Side-chain replacements in a nanobody against a helix-turn-helix protein

The surface this nanobody covered was mostly helical, with a short loop, and it mixed acidic and basic side chains with nonpolar ones. It belonged to a helix-turn-helix domain-containing protein from Actinomycetes. Every structure and binding effect described here was computed, and none was observed in an experiment.

Target sequence: MSPRELERRAKHKLAVLRHVEEVSGNVSATCRYYSISRQCYYTWRRRFDEEGLDGLKDRSSVPHISQRRPIRRSSRTSCG

Starting nanobody: QVQLVESGGGLVQAGGSLRLSCAVSGRTISRLLFGWFRQAPGKEREFVAGIRWSDGSTYVADSAKGRFTISRDNAKNSVYLQMDSLKPEDTALYYCAAASTLFGRIRTNDDYFEYWGQGTQVTVSS

Residues are numbered sequentially along each chain, without an antibody numbering scheme. At the start, the binder's CDR3 loop lay across the target's Glu21, Tyr42 and Arg45, while CDR1 reached Asp49. Each trial was made on the running best and compared with it.

Trial 1. R31L and E114K together were predicted to bind much more weakly. The binder's Arg31 in CDR1 had formed a salt bridge with the target's Asp49, and its Glu114 in CDR3 another with Arg45. Leucine removed a charge and lysine reversed one, so either could have been responsible. The variant could not be placed reliably on the target.

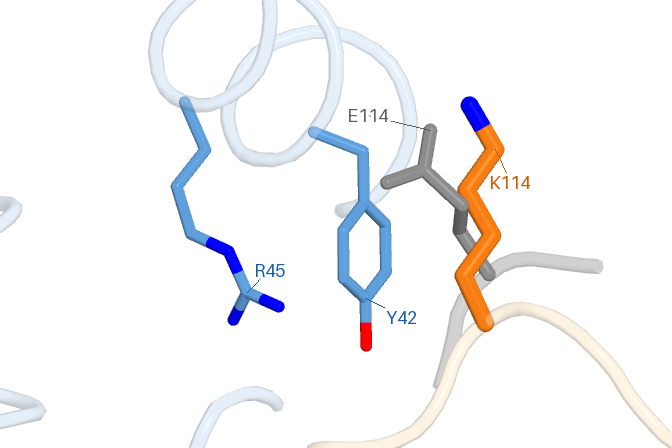
E114K beside the target's Tyr42 and Arg45, with the old side chain in gray, the new one in orange and target residues in blue. Here and below, any dashes link polar atoms that lie close in one sampled model; the text counts only contacts that most of the models share.

Trial 2. T101V, in CDR3, left predicted binding about the same. Threonine had only grazed the target's Arg45 and Asp49, and valine, similar in shape but without the hydroxyl, still grazed Asp49. Little seemed to depend on that hydroxyl in this design, and threonine stayed.

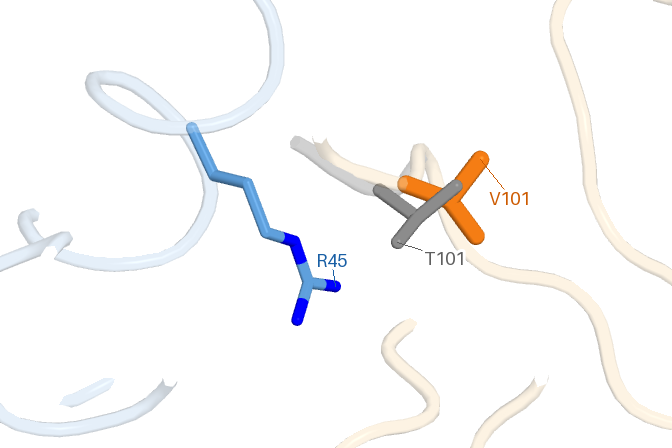
T101V near the target's Arg45.

Trial 3. With R107F, also in CDR3, the nanobody was predicted to bind more weakly. Arginine had formed a salt bridge with the target's Glu21 and a hydrogen bond to its backbone. Phenylalanine still lay against Glu21 but could supply neither interaction, which probably explained the loss.

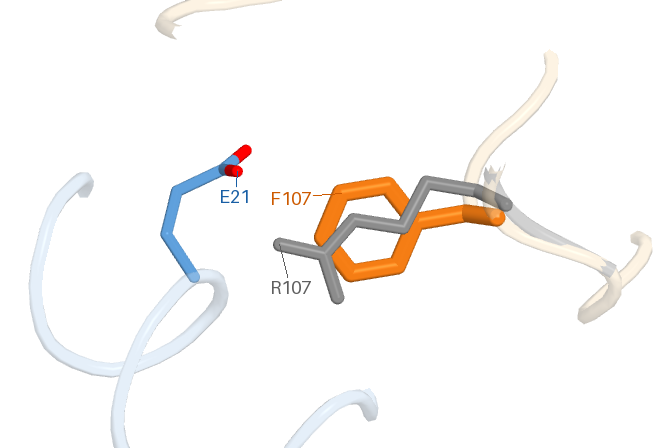
R107F beside the target's Glu21.

Trial 4. Pairing T101S with R107F also gave a variant predicted to bind more weakly. Serine made no lasting target contact, and phenylalanine again offered Glu21 only packing. Hydrogen bonds from the binder's Ser100 to the target's Arg45, and from its Asp111 backbone to Arg38, also disappeared. R107F had been unfavorable alone, and serine did not rescue it.

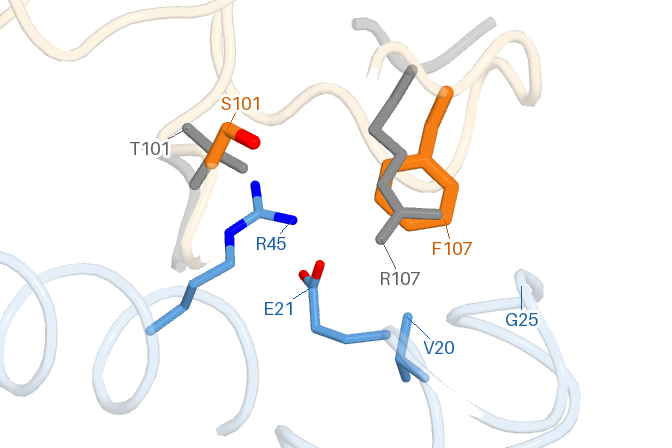
R107F and T101S with the target's Val20, Glu21, Gly25 and Arg45.

Trial 5. The replacement R31K was predicted to bind more weakly. Lysine kept the positive charge and still touched the target's Asp49, but the salt bridge and the hydrogen bond to that residue's backbone were gone. Arginine's longer reach and broad guanidinium group presumably suited this spot better.

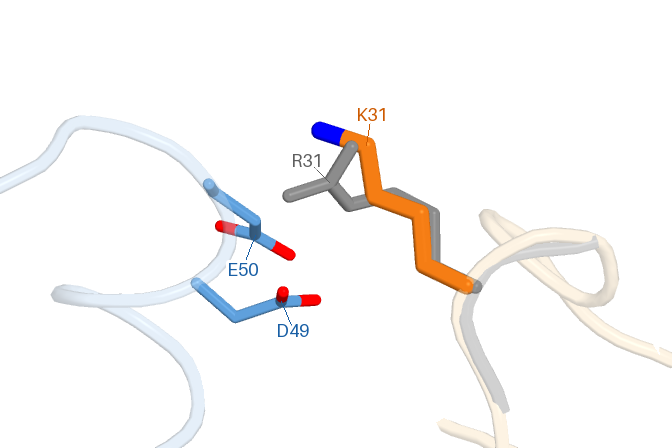
R31K near the target's Asp49 and Glu50.

Trial 6. E114Y was predicted to bind much more weakly. Glutamate had rested against the target's Tyr42 while pairing with Arg45, and the tyrosine variant had no dependable binding arrangement. With nothing else changed, this suggested that a neutral ring could not substitute for the acid.

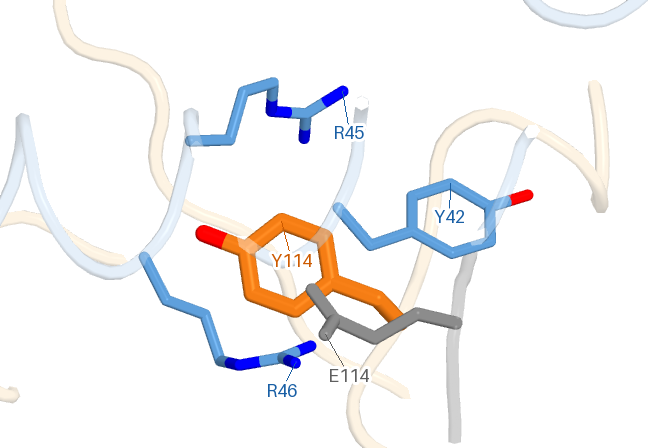
E114Y with the target's Tyr42, Arg45 and Arg46.

Trial 7. T28R, in CDR1, was predicted to bind more tightly. Threonine had merely brushed the target's Glu50. Arginine lay against it, formed a salt bridge with Asp49 and donated a hydrogen bond to the Asp49 backbone. The binder's Arg31 gave up its own packing and backbone bond there, but the exchange apparently suited this acidic patch. This design became the running best.

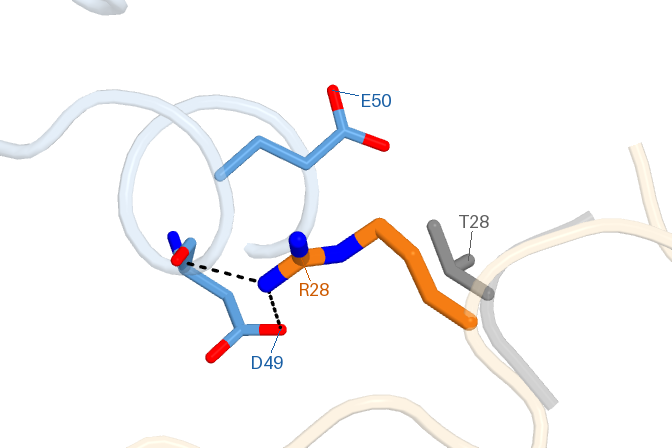
T28R beside the target's Asp49 and Glu50.

Trial 8. The E114I variant was predicted to bind much more weakly, and its position on the target was uncertain. Isoleucine offered nonpolar surface where glutamate had touched the target's Tyr42, but nothing to balance the charge of Arg45. Loss of the acid was again the likely cause.

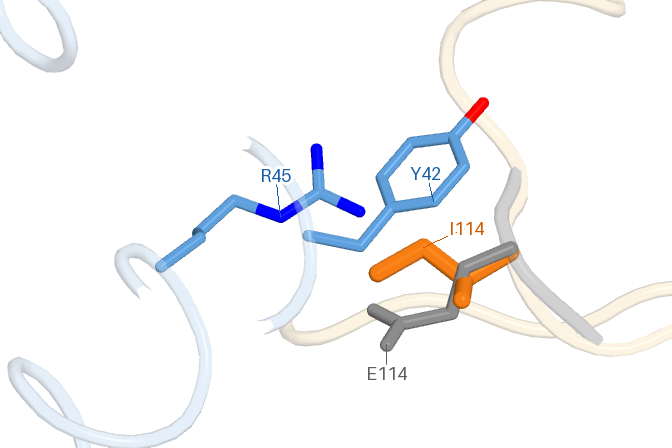
E114I, laid onto the earlier design's pose, with the target's Tyr42 and Arg45.

Trial 9. Y112E, in CDR3, gave a nanobody predicted to bind much more weakly. Tyrosine had nestled against the target's Val20, Glu21 and Arg45, with a hydrogen bond to Glu21. No trustworthy arrangement emerged for the variant. Glutamate probably failed both by removing the ring and by bringing a negative charge close to Glu21.

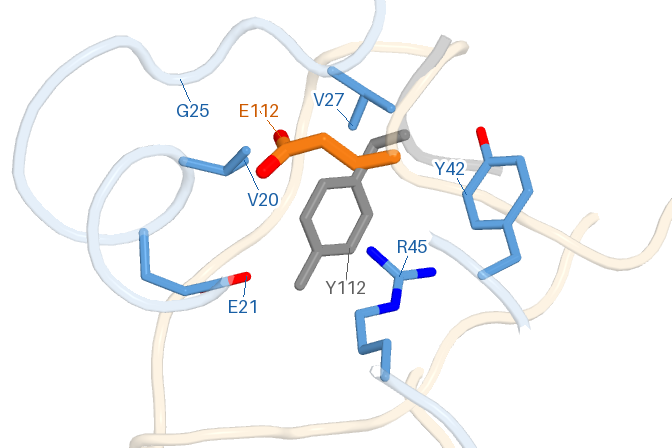
Y112E among the target's Val20, Glu21, Gly25, Val27, Tyr42 and Arg45.

Trial 10. With R28N, the design was predicted to bind about as tightly as before. Asparagine gave up arginine's bonds to the target's Asp49 and hydrogen-bonded to Glu50 instead. Meanwhile the binder's Arg31 regained its earlier contacts with Asp49 and also reached Glu50, which may have compensated. Arg28 stayed.

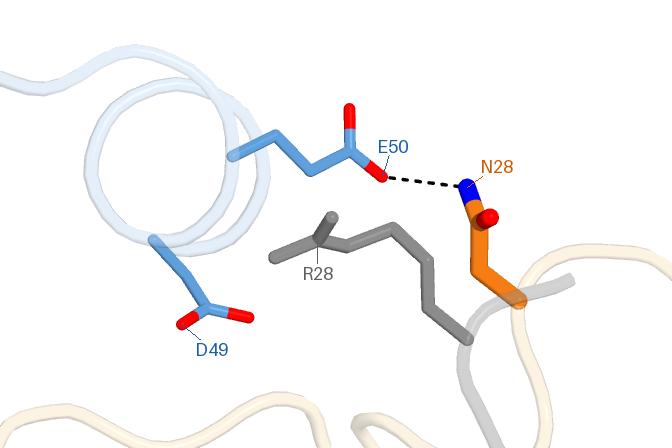
R28N beside the target's Asp49 and Glu50.

Trial 11. Y112W was predicted to bind much more weakly. Tryptophan touched the same target residues as tyrosine but lost the hydrogen bond to Glu21. Salt bridges from the binder's Arg28 to Asp49 and from its Glu114 to Arg45 also vanished, as did the bond from its Ser100 backbone to Arg45. The larger ring may have displaced its neighbors.

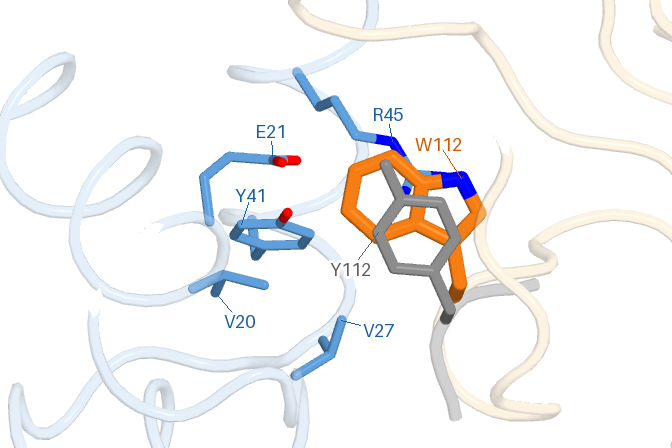
Y112W among the target's Val20, Glu21, Val27, Tyr41 and Arg45.

Trial 12. For S100W, in CDR3, predicted binding was much weaker. Serine had hydrogen-bonded to the target's Arg45 through both side chain and backbone. Tryptophan kept the backbone bond and leaned against Arg46, but the binder's Glu114 lost its salt bridge to Arg45. The bulky ring may have fitted poorly beside these arginines.

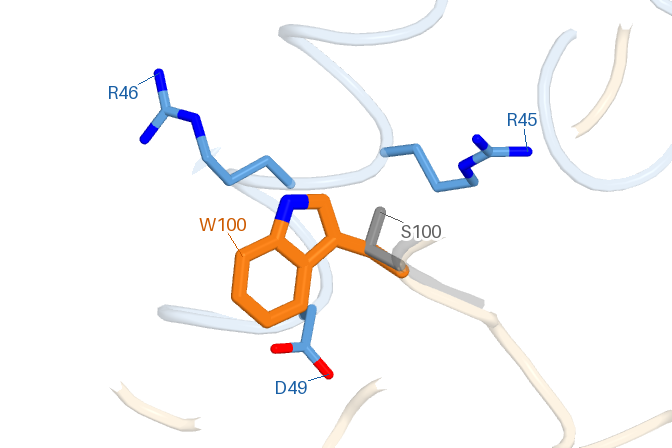
S100W with the target's Arg45, Arg46 and Asp49.

Trial 13. The E114Q variant was predicted to bind much more weakly. Glutamine, nearly the same shape as glutamate, still rested against the target's Tyr42 and hydrogen-bonded to Arg45. The salt bridge was gone, however, as was the one between the binder's Arg28 and Asp49. This was the clearest sign that the negative charge itself mattered.

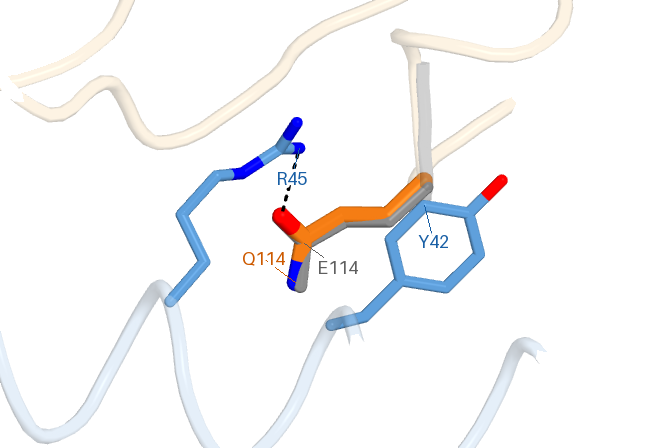
E114Q beside the target's Tyr42 and Arg45.

Trial 14. F113M, in CDR3, was predicted to bind much more weakly. Both side chains only skimmed the target's Tyr42, so direct contacts did not explain the result. The binder's Ser100 lost a hydrogen bond to Arg45, and one possibility was that phenylalanine supported the loop's shape.

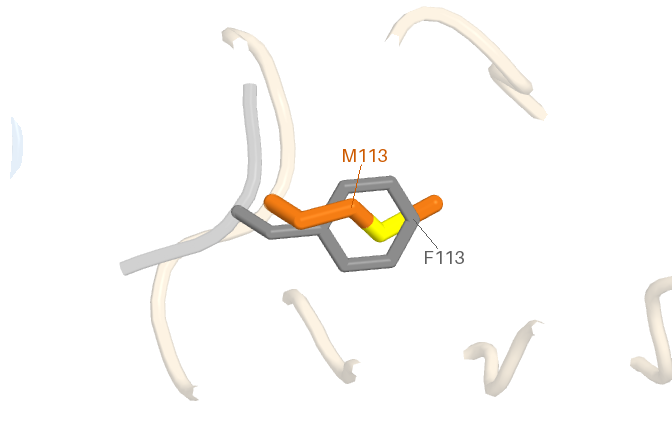
F113M, with no target residue close enough to be drawn.

Trial 15. With D111G, in CDR3, the nanobody was predicted to bind much more weakly and could not be positioned with confidence. Aspartate had lain against the target's Val27 and hydrogen-bonded to the backbones of Val27 and Ser28, as well as to the Ser28 side chain. Glycine removed that likely anchor and may also have loosened the loop.

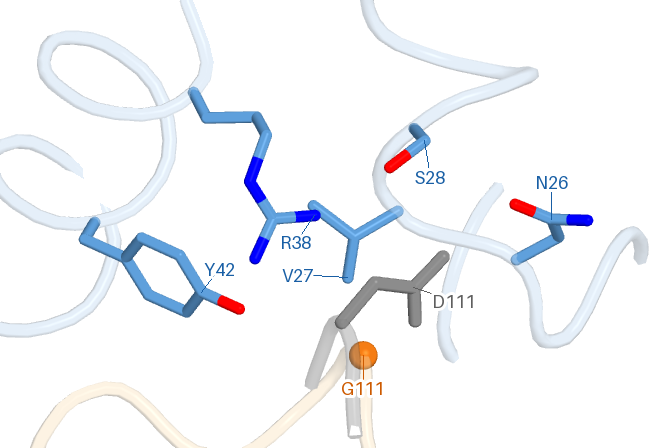
D111G with the target's Asn26, Val27, Ser28, Arg38 and Tyr42.

Trial 16. S100I and R105Y, both in CDR3, were together predicted to bind more tightly. Isoleucine traded serine's hydrogen bonds for packing against the target's Arg45, Arg46 and Asp49. Tyrosine lay along Glu21 and Glu22, where arginine had bonded to the Glu21 backbone. The binder's Leu102 and Phe103 gained contacts with Asp49 and Arg18 respectively, although its Arg107 and Glu114 lost their salt bridges.

Charged side chains have nonpolar stems, and covering these may have outweighed the losses. Neither replacement was tested alone, so neither could take the credit. Both entered the running best.

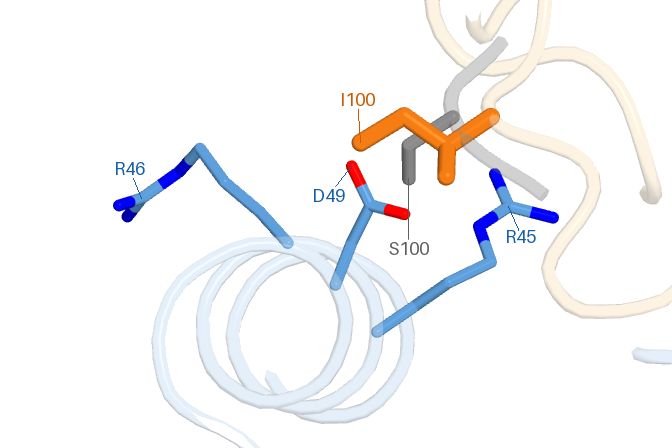
S100I with the target's Arg45, Arg46 and Asp49.

Trial 17. Y112F was predicted to bind more tightly. Phenylalanine kept the ring against the target's Val20 and Glu21, and the backbone bond to Arg45, but had no hydroxyl to offer Glu21. That glutamate instead gained hydrogen bonds from the binder's Thr101 and the backbones of Leu102 and Phe103. Removing the hydroxyl may have freed it for these partners, while the ring remained the size that fitted. The replacement was carried forward.

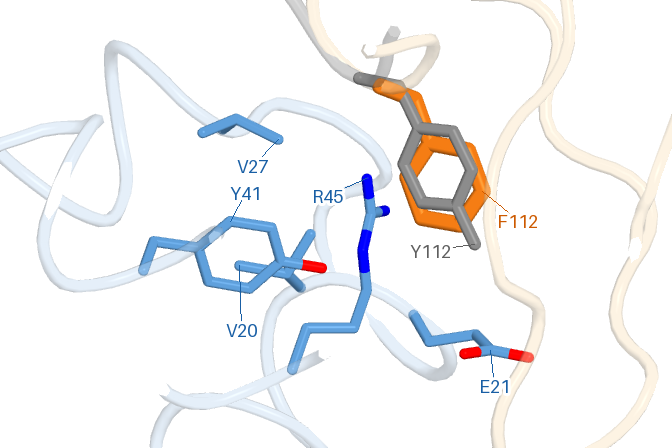
Y112F among the target's Val20, Glu21, Val27, Tyr41 and Arg45.

Trial 18. R31G made little difference to predicted binding. Arginine's packing and salt bridge with the target's Asp49 disappeared, and glycine made no persistent contact. Lysine had been unfavorable here earlier, but the binder now had Arg28 to engage Asp49, which may have made Arg31 dispensable. The running best was unchanged.

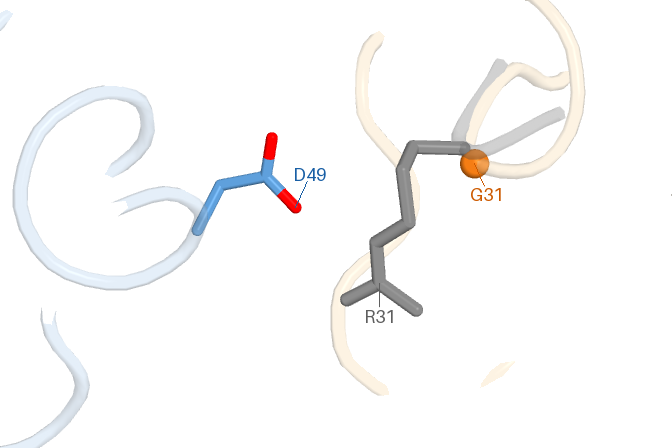
R31G near the target's Asp49.

Trial 19. G104P with E114V, both in CDR3, was predicted to bind much more weakly. Proline, lacking a backbone amide hydrogen, could not keep glycine's hydrogen bond to the target's Glu21. Valine still touched Tyr42 but lost the salt bridges that glutamate had by then formed with Arg45 and Arg46. Either replacement could have done the damage.

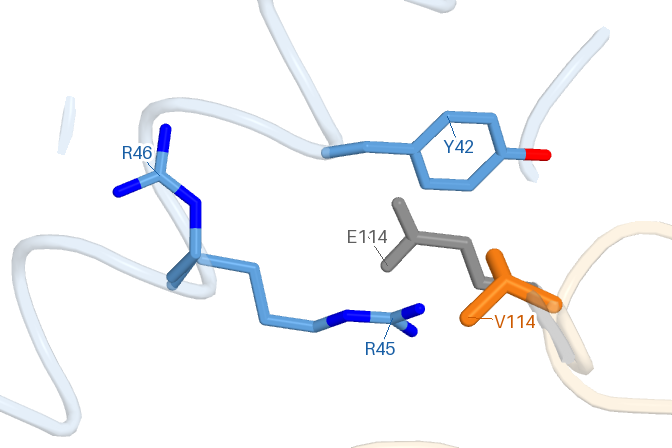
E114V with the target's Tyr42, Arg45 and Arg46.

The best design overall came from trial 17. It carried T28R, S100I, R105Y and Y112F, had a confidently modelled interface, and was predicted to bind much more tightly than the starting nanobody.

Final nanobody: QVQLVESGGGLVQAGGSLRLSCAVSGRRISRLLFGWFRQAPGKEREFVAGIRWSDGSTYVADSAKGRFTISRDNAKNSVYLQMDSLKPEDTALYYCAAAITLFGYIRTNDDFFEYWGQGTQVTVSS

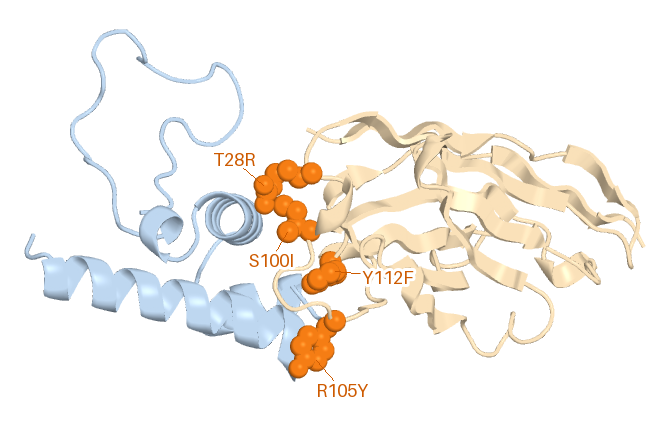
The final complex, with the target in pale blue, the binder in pale orange and the side chains that differ from the start as orange spheres.

For this target, the predictions favored an interface carried mainly by CDR3. The binder's Asp111 belonged against the target's Val27 and Ser28, and its Glu114 beside Arg45 and Arg46. Position 112 preferred a phenylalanine-sized ring against Val20 and Glu21. Around the target's Glu21, the favored arrangement combined hydrogen bonds from binder residues 101 to 105 with Arg107, while the binder's Leu102 and Phe103 covered Leu17, Arg18 and Phe48. Ile100 and Tyr105 were favored as a pair. In CDR1, the predictions favored an arginine within reach of Asp49, with a long basic or polar side chain at 28 near Glu50, although the shorter asparagine served about as well.

The changes to avoid, on these predictions, were removing the acid at 111 or 114, placing tryptophan at 100 or 112, glutamate at 112 or phenylalanine at 107, and exchanging Phe113 for methionine, however slight its contact with the target appeared.